Biochemist: The target is a bacterial diguanylate cyclase (GGDEF) domain-containing protein, possibly just one domain of it: MNDLQLDDFKTDENAAMVLLVDDQAMIGEAVRRGLSSEENIDFHFCADPHQAIAHAVRIKPTVILQDLVMPGLDGLSLVREYRNHPATRDIPIIVLSTKEDR

The starting binder is a nanobody: QVQLQESGGGLVQAGGSLRLSCAASGYTYNLKIMGWYRQAPGKEREFVAAIRRRGSTTYADSVKGRFTISRDNAKNTVYLQMNSLKPEDTAVYYCAARGASRNTPIYWGQGTQVTVSS

Structure prediction before any mutation:
Amino acid sequence: MNDLQLDDFKTDENAAMVLLVDDQAMIGEAVRRGLSSEENIDFHFCADPHQAIAHAVRIKPTVILQDLVMPGLDGLSLVREYRNHPATRDIPIIVLSTKEDR
Amino acid sequence: QVQLQESGGGLVQAGGSLRLSCAASGYTYNLKIMGWYRQAPGKEREFVAAIRRRGSTTYADSVKGRFTISRDNAKNTVYLQMNSLKPEDTAVYYCAARGASRNTPIYWGQGTQVTVSS
């Protein structure tokens, strides 16, 4: 059934798929709840930075929200990894900072 | 990863009614579009009805006026109320769901048999 008529399940060309990478589950829940009513915004949360590349390859986000301040991991190193992977290197990344570093 | 589980199929006499349900589990936050397809033996799978999270609906011409799709977003469940059933409605009915963004996969249920006897 690879040639199914799927036109009646139409998506919007302006729809977004947001991937949030942040080790804080409460941040993930807050963003998910804030986006839950948006018809054109899909949301995925990745709490484990070691899984971030795999998630991005699988879900093909239109934008990555990347927290840089995570325990035991340099977020800038992860940004470099996105840029090194063919499937993710062109995905826009929005870097999130916390007040701890300001 | 989304799993869809249909229920409510069965055998019914022509003119009768059935209500199908499909409950979604797993990562359900992105189920912006849910709906139903059907496939009769020897035929292609065809669209039946779809409903968006905010309630907008679309129906195939062959079921319009007889079938009603609805959803309960809190339960991640979609329903198909099938009235005035005809023998030509006999098929395996499949639940389907997808997100909003371009190129998202369509998730499929395992199907539930609906048989309408004359």
């Amino acid at each position: 059934m690879n040639d199914l008529q799927l036109d009646d399940f139409k998506t919007d060309e302006n729809a977004a798929m947001v991937l949030l990478v942040d080790d804080q589950a409460m941040i993930g829940e807050a963003v998910r709840r804030g986006l839950s009513s948006e018809e054109n915004i899909d949301f995925h949360f990745c709490a484990d930075p070691h899984q971030a590349i795999a998630h991005a390859v699988r879900i093909k986000p239109t934008v990555i929200l990347q927290d840089l301040v995570m325990p035991g991991l340099d977020g800038l190193s992860l940004v470099r990894e996105y840029r090194n992977h063919p499937a993710t290197r062109d995905i826009p990344i929005i870097v999130l900072s916390t007040k701890e570093d300001r | 990863q989304v799993q869809l589980q249909e229920s409510g199929g069965g055998l019914v006499q022509a003119g009768g009614s059935l209500r199908l349900s499909c409950a979604a589990s797993g990562y359900t936050y992105n189920l912006k579009i849910m709906g139903w397809y059907r496939q009769a033996p020897g035929k292609e799978r065809e669209f039946v009805a779809a409903i968006r999270r905010r309630g907008s609906t679309t129906y195939a011409d062959s079921v319009k006026g007889r079938f009603t799709i609805s959803r309960d977003n809190a339960k991640n469940t979609v329903y198909l109320q099938m009235n005035s059933l005809k023998p030509e409605d006999t098929a395996v009915y499949y639940c389907a769901a997808r997100g909003a963004s371009r190129n998202t996969p369509i998730y499929w249920g395992q199907g539930t048999q609906v048989t309408v006897s004359s």

How does it sit?

Structural biologist: All structures and outcomes here are computed, so real binding may differ. Numbering runs sequentially along each chain, without an antibody scheme. Nanobody Ile33, Tyr37, Phe47, Ala50, Ala96 and Arg98 surround target Phe9. CDR1 and CDR3 hydrogen-bond to the target strand from Ile41 to His44, while CDR2 reaches the loop around target Glu39.

Biochemist: What does Arg54→Lys do in CDR2?

Structural biologist: The predicted binding is essentially unchanged. Lysine still rests against target Glu39 but lacks arginine's hydrogen bonds to target Ser37 and Glu39. A new bond from nanobody Tyr29 to the backbone of target Arg32 may compensate. The starting design remains our template, the best so far.

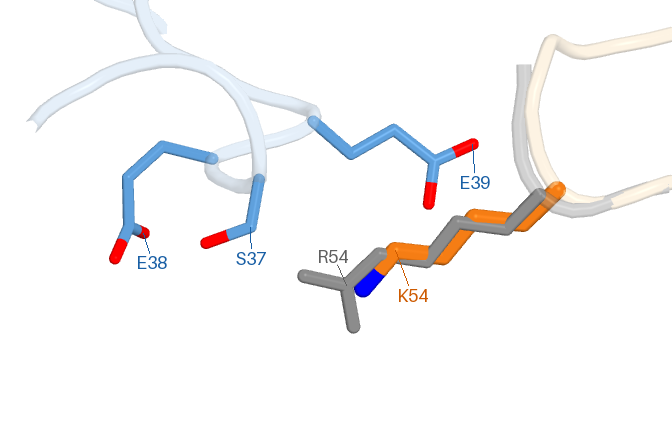
Arg54→Lys beside target Ser37, Glu38 and Glu39, with the old side chain gray, the new one orange and target residues blue. Only one of the repeated predictions is pictured each time, with dashes for its possible hydrogen bonds; the description keeps to bonds found in a majority of the models.

Biochemist: What about Tyr29→Asp/Arg53→Tyr/Thr104→Gly, one mutation in each CDR?

Structural biologist: This mutant is predicted to bind more tightly. Tyr29 only lay against target Arg32, whereas aspartate adds a salt bridge. Arg53 grazed the target, while tyrosine settles on target Ser37. Position 104 stays peripheral, and nanobody Lys32 loses its salt bridge to target Asp42. The new charge pair plausibly helps, but no mutation can be credited alone. All three enter the template.

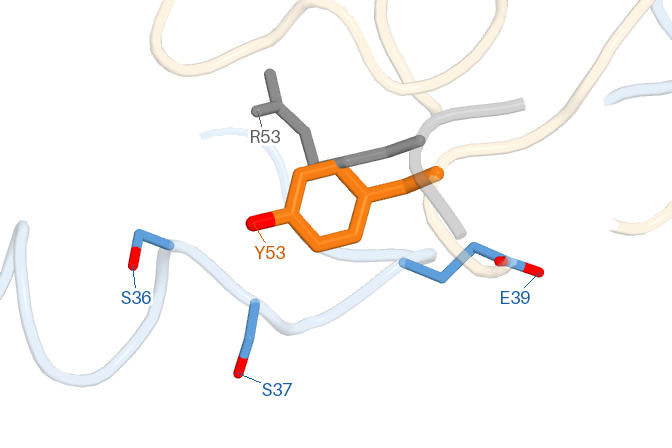
Arg53→Tyr with target Ser36, Ser37 and Glu39.

Biochemist: And Tyr27→Arg in CDR1?

Structural biologist: It is predicted to make little difference. Tyrosine's hydrogen bond to the backbone of target Phe43 goes, and arginine only brushes target His44. That bond seems dispensable in this mutant, but the template keeps tyrosine.

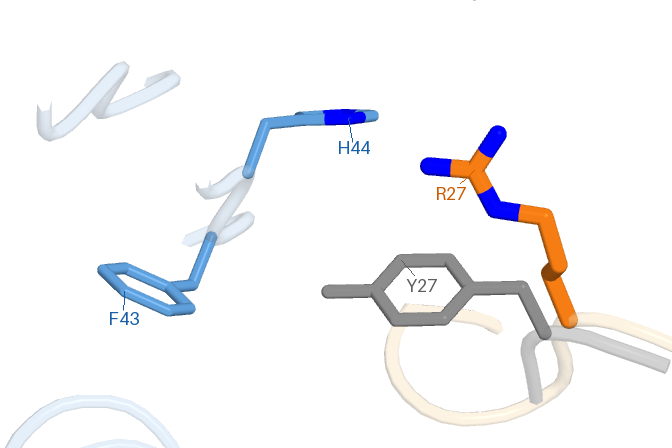
Tyr27→Arg near target Phe43 and His44.

Biochemist: How does Asn30→Tyr/Gly35→Ser/Ile106→Phe fare?

Structural biologist: It brings a large predicted loss. Asn30 bonded to the backbone of target Phe43, while tyrosine engages target His44 instead. Ser35 gives up glycine's light touch on target Phe9, and Phe106 leaves target Leu6, which isoleucine covered. The nanobody shifts, perhaps because the larger side chains don't fit the original arrangement.

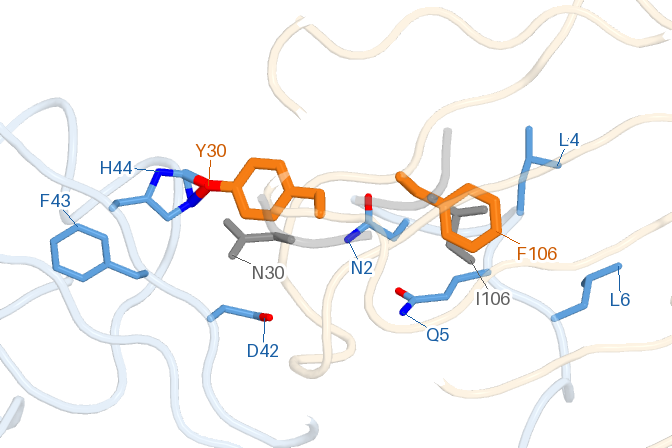
Asn30→Tyr and Ile106→Phe with target Asn2, Leu4, Leu6, Asp42, Phe43 and His44.

Biochemist: What happens with Gly99→Ile/Ala100→Leu/Ser101→Thr in CDR3?

Structural biologist: It is predicted to destabilize the complex severely, leaving no reliable placement. In the template, Gly99 lies close to target Asp42, and Ala100 and Ser101 bond to that residue through their backbones. Branched side chains may crowd this close approach.

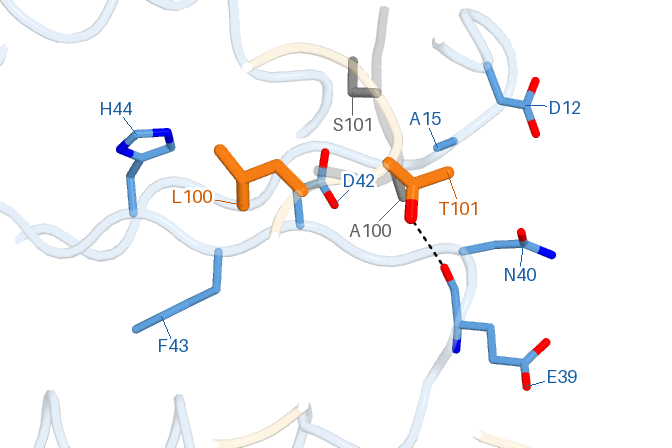
Ala100→Leu and Ser101→Thr with target Asp12, Ala15, Glu39, Asn40 and Asp42.

Biochemist: And Asp29→Asn/Gly35→Asn/Ser101→Pro?

Structural biologist: The mutant is predicted to bind far more weakly, and its position is uncertain. Asparagine removes the charge that paired with target Arg32, Asn35 adds bulk near target Phe9, and proline has no backbone NH to offer target Asp42. Any of these could contribute.

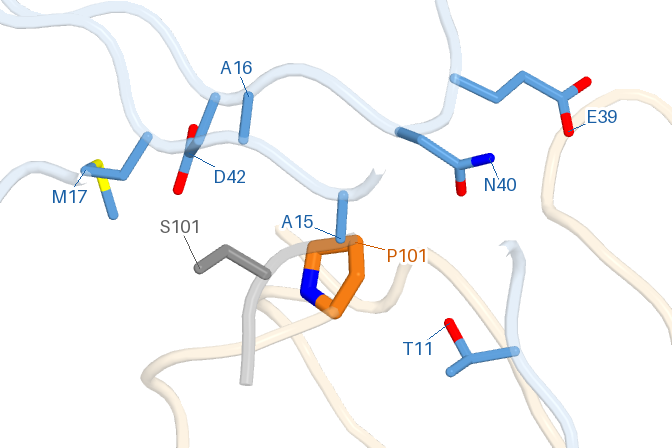
Ser101→Pro with target Ala15, Ala16, Met17 and Asp42.

Biochemist: What comes of Tyr27→Gly/Asn30→Ile/Arg98→Leu?

Structural biologist: A large predicted loss, with no dependable model of the complex. Tyr27 and Asn30 both bonded to the backbone of target Phe43, which glycine and isoleucine have no polar side chain to do. Arg98 lay across target Phe9 and Thr11, where leucine has less reach. Their shares can't be separated.

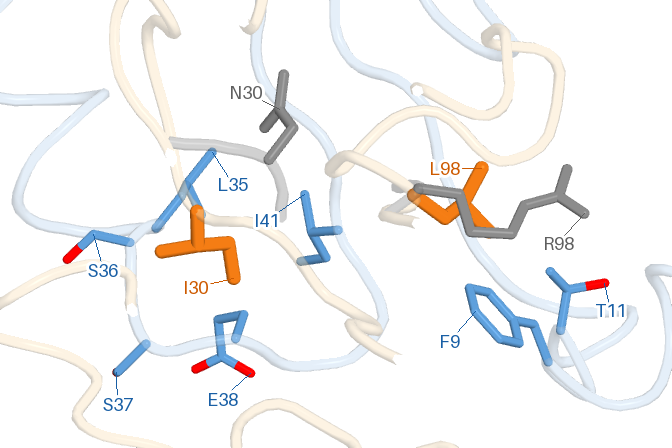
Asn30→Ile and Arg98→Leu laid onto the template's pose, with target Phe9, Thr11, Leu35 and Ile41.

Biochemist: What does Gly35→Asp do by itself?

Structural biologist: It is predicted to destabilize the complex. Glycine just touched target Phe9, while aspartate makes no stable contact. Nanobody Ile33, Tyr37 and Ala96 all lose that ring, though Thr58 picks it up. I infer that glycine leaves room for the ring, consistent with the predicted losses in the mutants carrying Ser35 and Asn35.

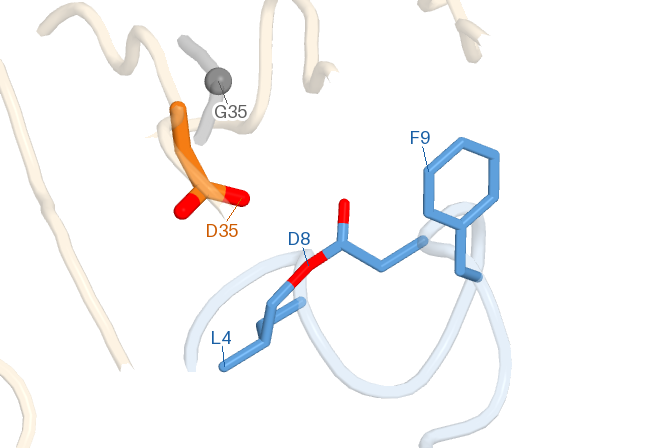
Gly35→Asp near target Leu4, Asp8 and Phe9.

Biochemist: How about Asp29→Glu/Ala100→Tyr/Ser101→Asn?

Structural biologist: Binding is predicted to be much weaker, and no convincing arrangement emerges. Glutamate keeps the charge facing target Arg32 but is longer. Tyrosine puts a large ring where alanine fitted against target Asn40, and asparagine replaces the serine touching target Met17. Crowding at position 100 is plausible but unproven.

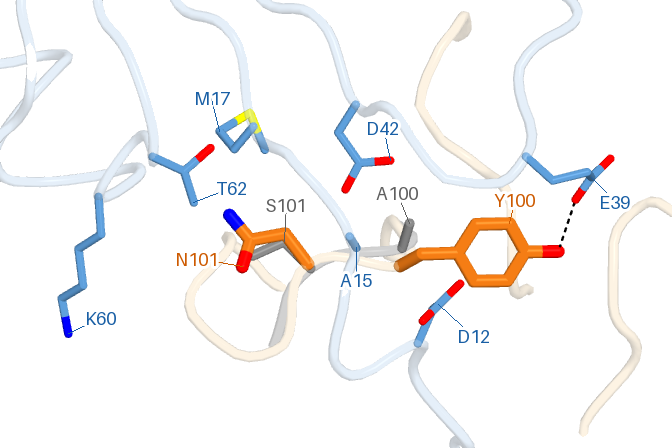
Ala100→Tyr and Ser101→Asn with target Met17, Glu39, Asp42, Lys60 and Thr62.

Biochemist: And Arg52→Asn/Arg98→Trp/Ala100→Glu?

Structural biologist: The complex is predicted to be strongly destabilized, with the nanobody's placement unresolved. Arg52 reached the backbone of target Lys10 and lay against target Glu39, while Arg98 covered target Phe9. Removing both positive charges and adding a carboxylate near target Asp42 probably suits this acidic surface poorly.

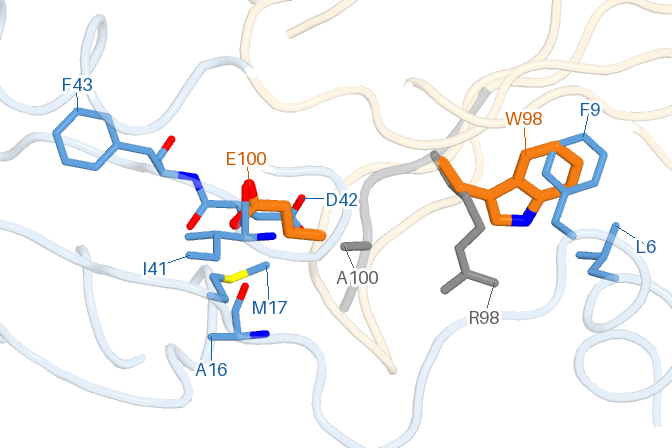
Arg98→Trp and Ala100→Glu laid onto the template's pose, with target Leu6, Phe9, Ile41 and Asp42.

Biochemist: What does Tyr53→Phe do?

Structural biologist: The prediction is about level with the template. Either ring rests on target Ser37, so the hydroxyl appears unnecessary. Tyrosine stays.

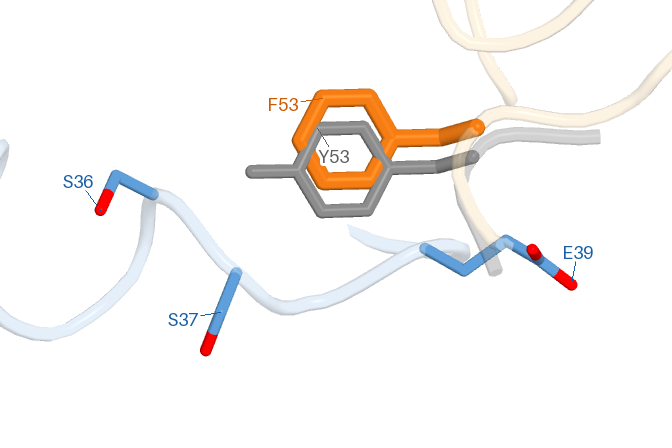
Tyr53→Phe beside target Ser36, Ser37 and Glu39.

Biochemist: And Ser101→His?

Structural biologist: That is a predicted gain. The backbone bond to target Asp42 survives, and the side chain trades serine's contact with target Met17 for target Ala15, Ala16 and Thr62. The flat imidazole seems to fill a patch beyond serine's reach. Threonine, proline and asparagine came only with other mutations, so their own fit is unknown. His101 joins the template.

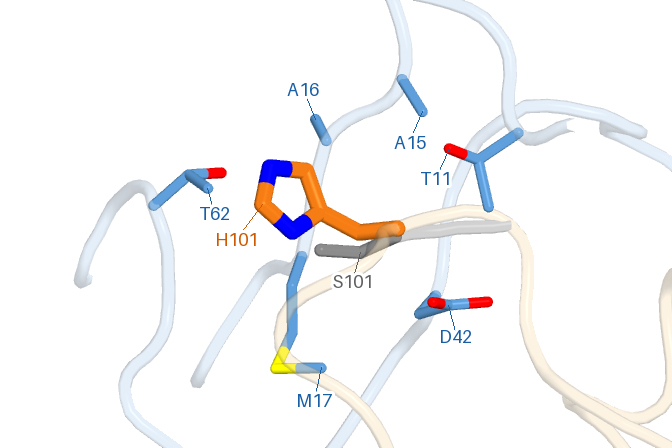
Ser101→His among target Ala15, Ala16, Met17, Asp42 and Thr62.

Biochemist: What about Tyr27→Val/Arg52→Asn/Gly99→Gln?

Structural biologist: This mutant is predicted to bind much more weakly, with no trustworthy placement. Valine can't make tyrosine's bond to target Phe43, asparagine is probably too short to reach target Lys10 as arginine did, and glutamine adds bulk near target Thr11 and Asp42. Both mutants with Asn52 show large predicted losses, but neither isolates it.

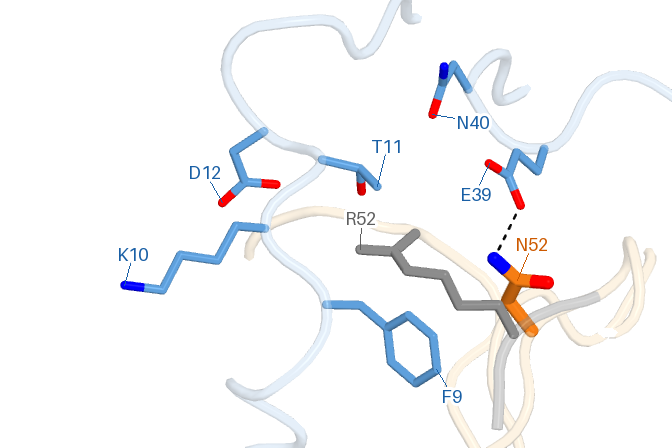
Arg52→Asn with target Phe9, Lys10, Thr11 and Glu39.

Biochemist: How does Arg54→Lys/His101→Ser/Asn103→Tyr compare?

Structural biologist: It gives a predicted loss. Lys54 again lacks arginine's hydrogen bonds, and serine gives up the patch around target Ala15. Tyr103 leans on target Thr62, dropping asparagine's bond to the backbone of target Lys60. Lys54 was neutral earlier and histidine outdid serine, so the reversion probably explains at least part of this.

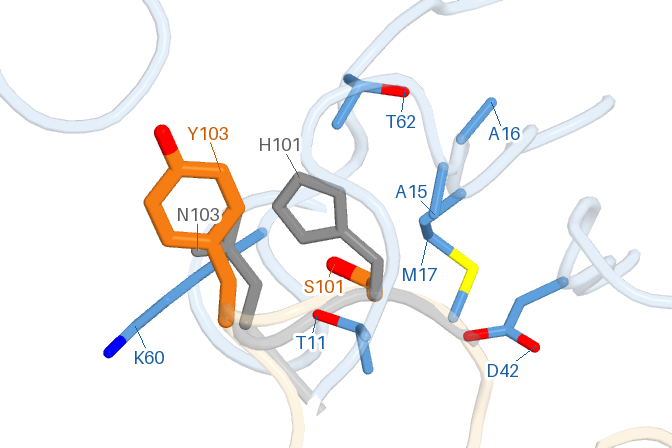
His101→Ser and Asn103→Tyr with target Ala15, Ala16, Asp42, Lys60 and Thr62.

Biochemist: And Tyr27→Phe?

Structural biologist: It is predicted to destabilize the complex greatly, and the nanobody can't be placed reliably. Only the hydroxyl that bonded to target Phe43 is removed. Yet arginine lost that bond in the previous template with little effect, so the contacts don't fully explain this. The position may prefer a polar tip.

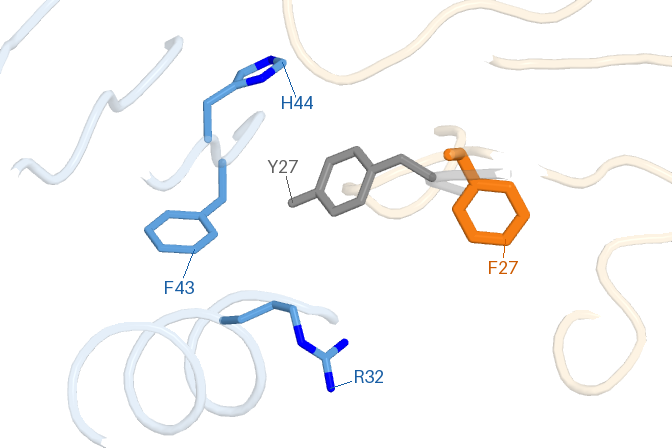
Tyr27→Phe laid onto the template's pose, near target Arg32, Phe43 and His44.

Biochemist: What does Lys32→Val do in CDR1?

Structural biologist: It causes a large predicted loss, with no credible binding arrangement. The lysine lay along target Glu39 and bonded to the backbones of target Ser36, Glu38 and Ile41. Its long, positively charged side chain suits a cluster of carbonyl oxygens, which short, nonpolar valine presumably leaves unsatisfied.

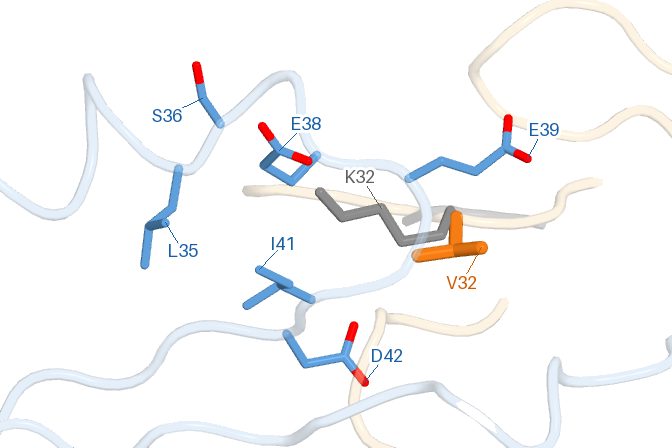
Lys32→Val laid onto the template's pose, with target Ser36, Glu38, Glu39 and Ile41.

Biochemist: Which design comes out best overall?

Structural biologist: The one carrying Tyr29→Asp/Arg53→Tyr/Ser101→His/Thr104→Gly: QVQLQESGGGLVQAGGSLRLSCAASGYTDNLKIMGWYRQAPGKEREFVAAIRYRGSTTYADSVKGRFTISRDNAKNTVYLQMNSLKPEDTAVYYCAARGAHRNGPIYWGQGTQVTVSS

It is predicted to bind far more tightly than the start, although the modelled interface is only moderately certain.

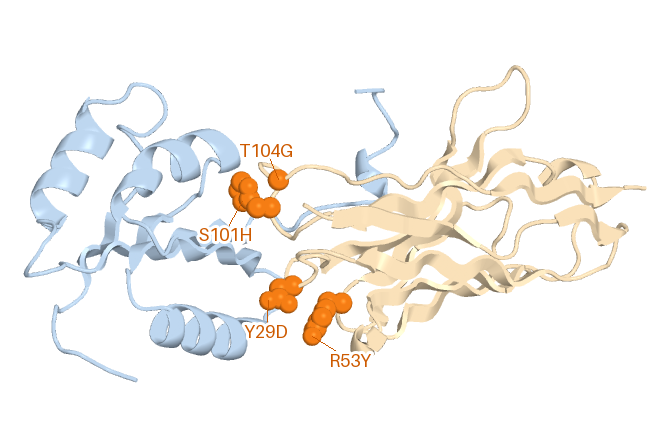
The final complex, with the target pale blue, the nanobody pale orange and side chains that differ from the start as orange spheres.

Biochemist: So what does this target want from a binder?

Structural biologist: The predictions favor a largely hydrophobic cradle for target Phe9, built from nanobody Ile33, Tyr37, Phe47, Ala50, Ala96 and Arg98, with Gly35 leaving room. They favor hydrogen bonds to exposed target backbone, especially from Lys32 to the Ser36–Ile41 stretch, with Asn30 and Arg52 probably contributing. In CDR3, they favor His101 against target Ala15, Ala16 and Thr62, with the main chain bonded to target Asp42.

Asp29 opposite target Arg32 and an aromatic ring at position 53 fit well, though they arrived together. Position 54 accepts arginine or lysine, and position 27 tyrosine or arginine. The clearest things to avoid are valine at 32, phenylalanine at 27 and aspartate at 35. On the less direct evidence of combined mutations, the predictions also favor keeping positions 99 and 100 small and retaining the arginines at 52 and 98.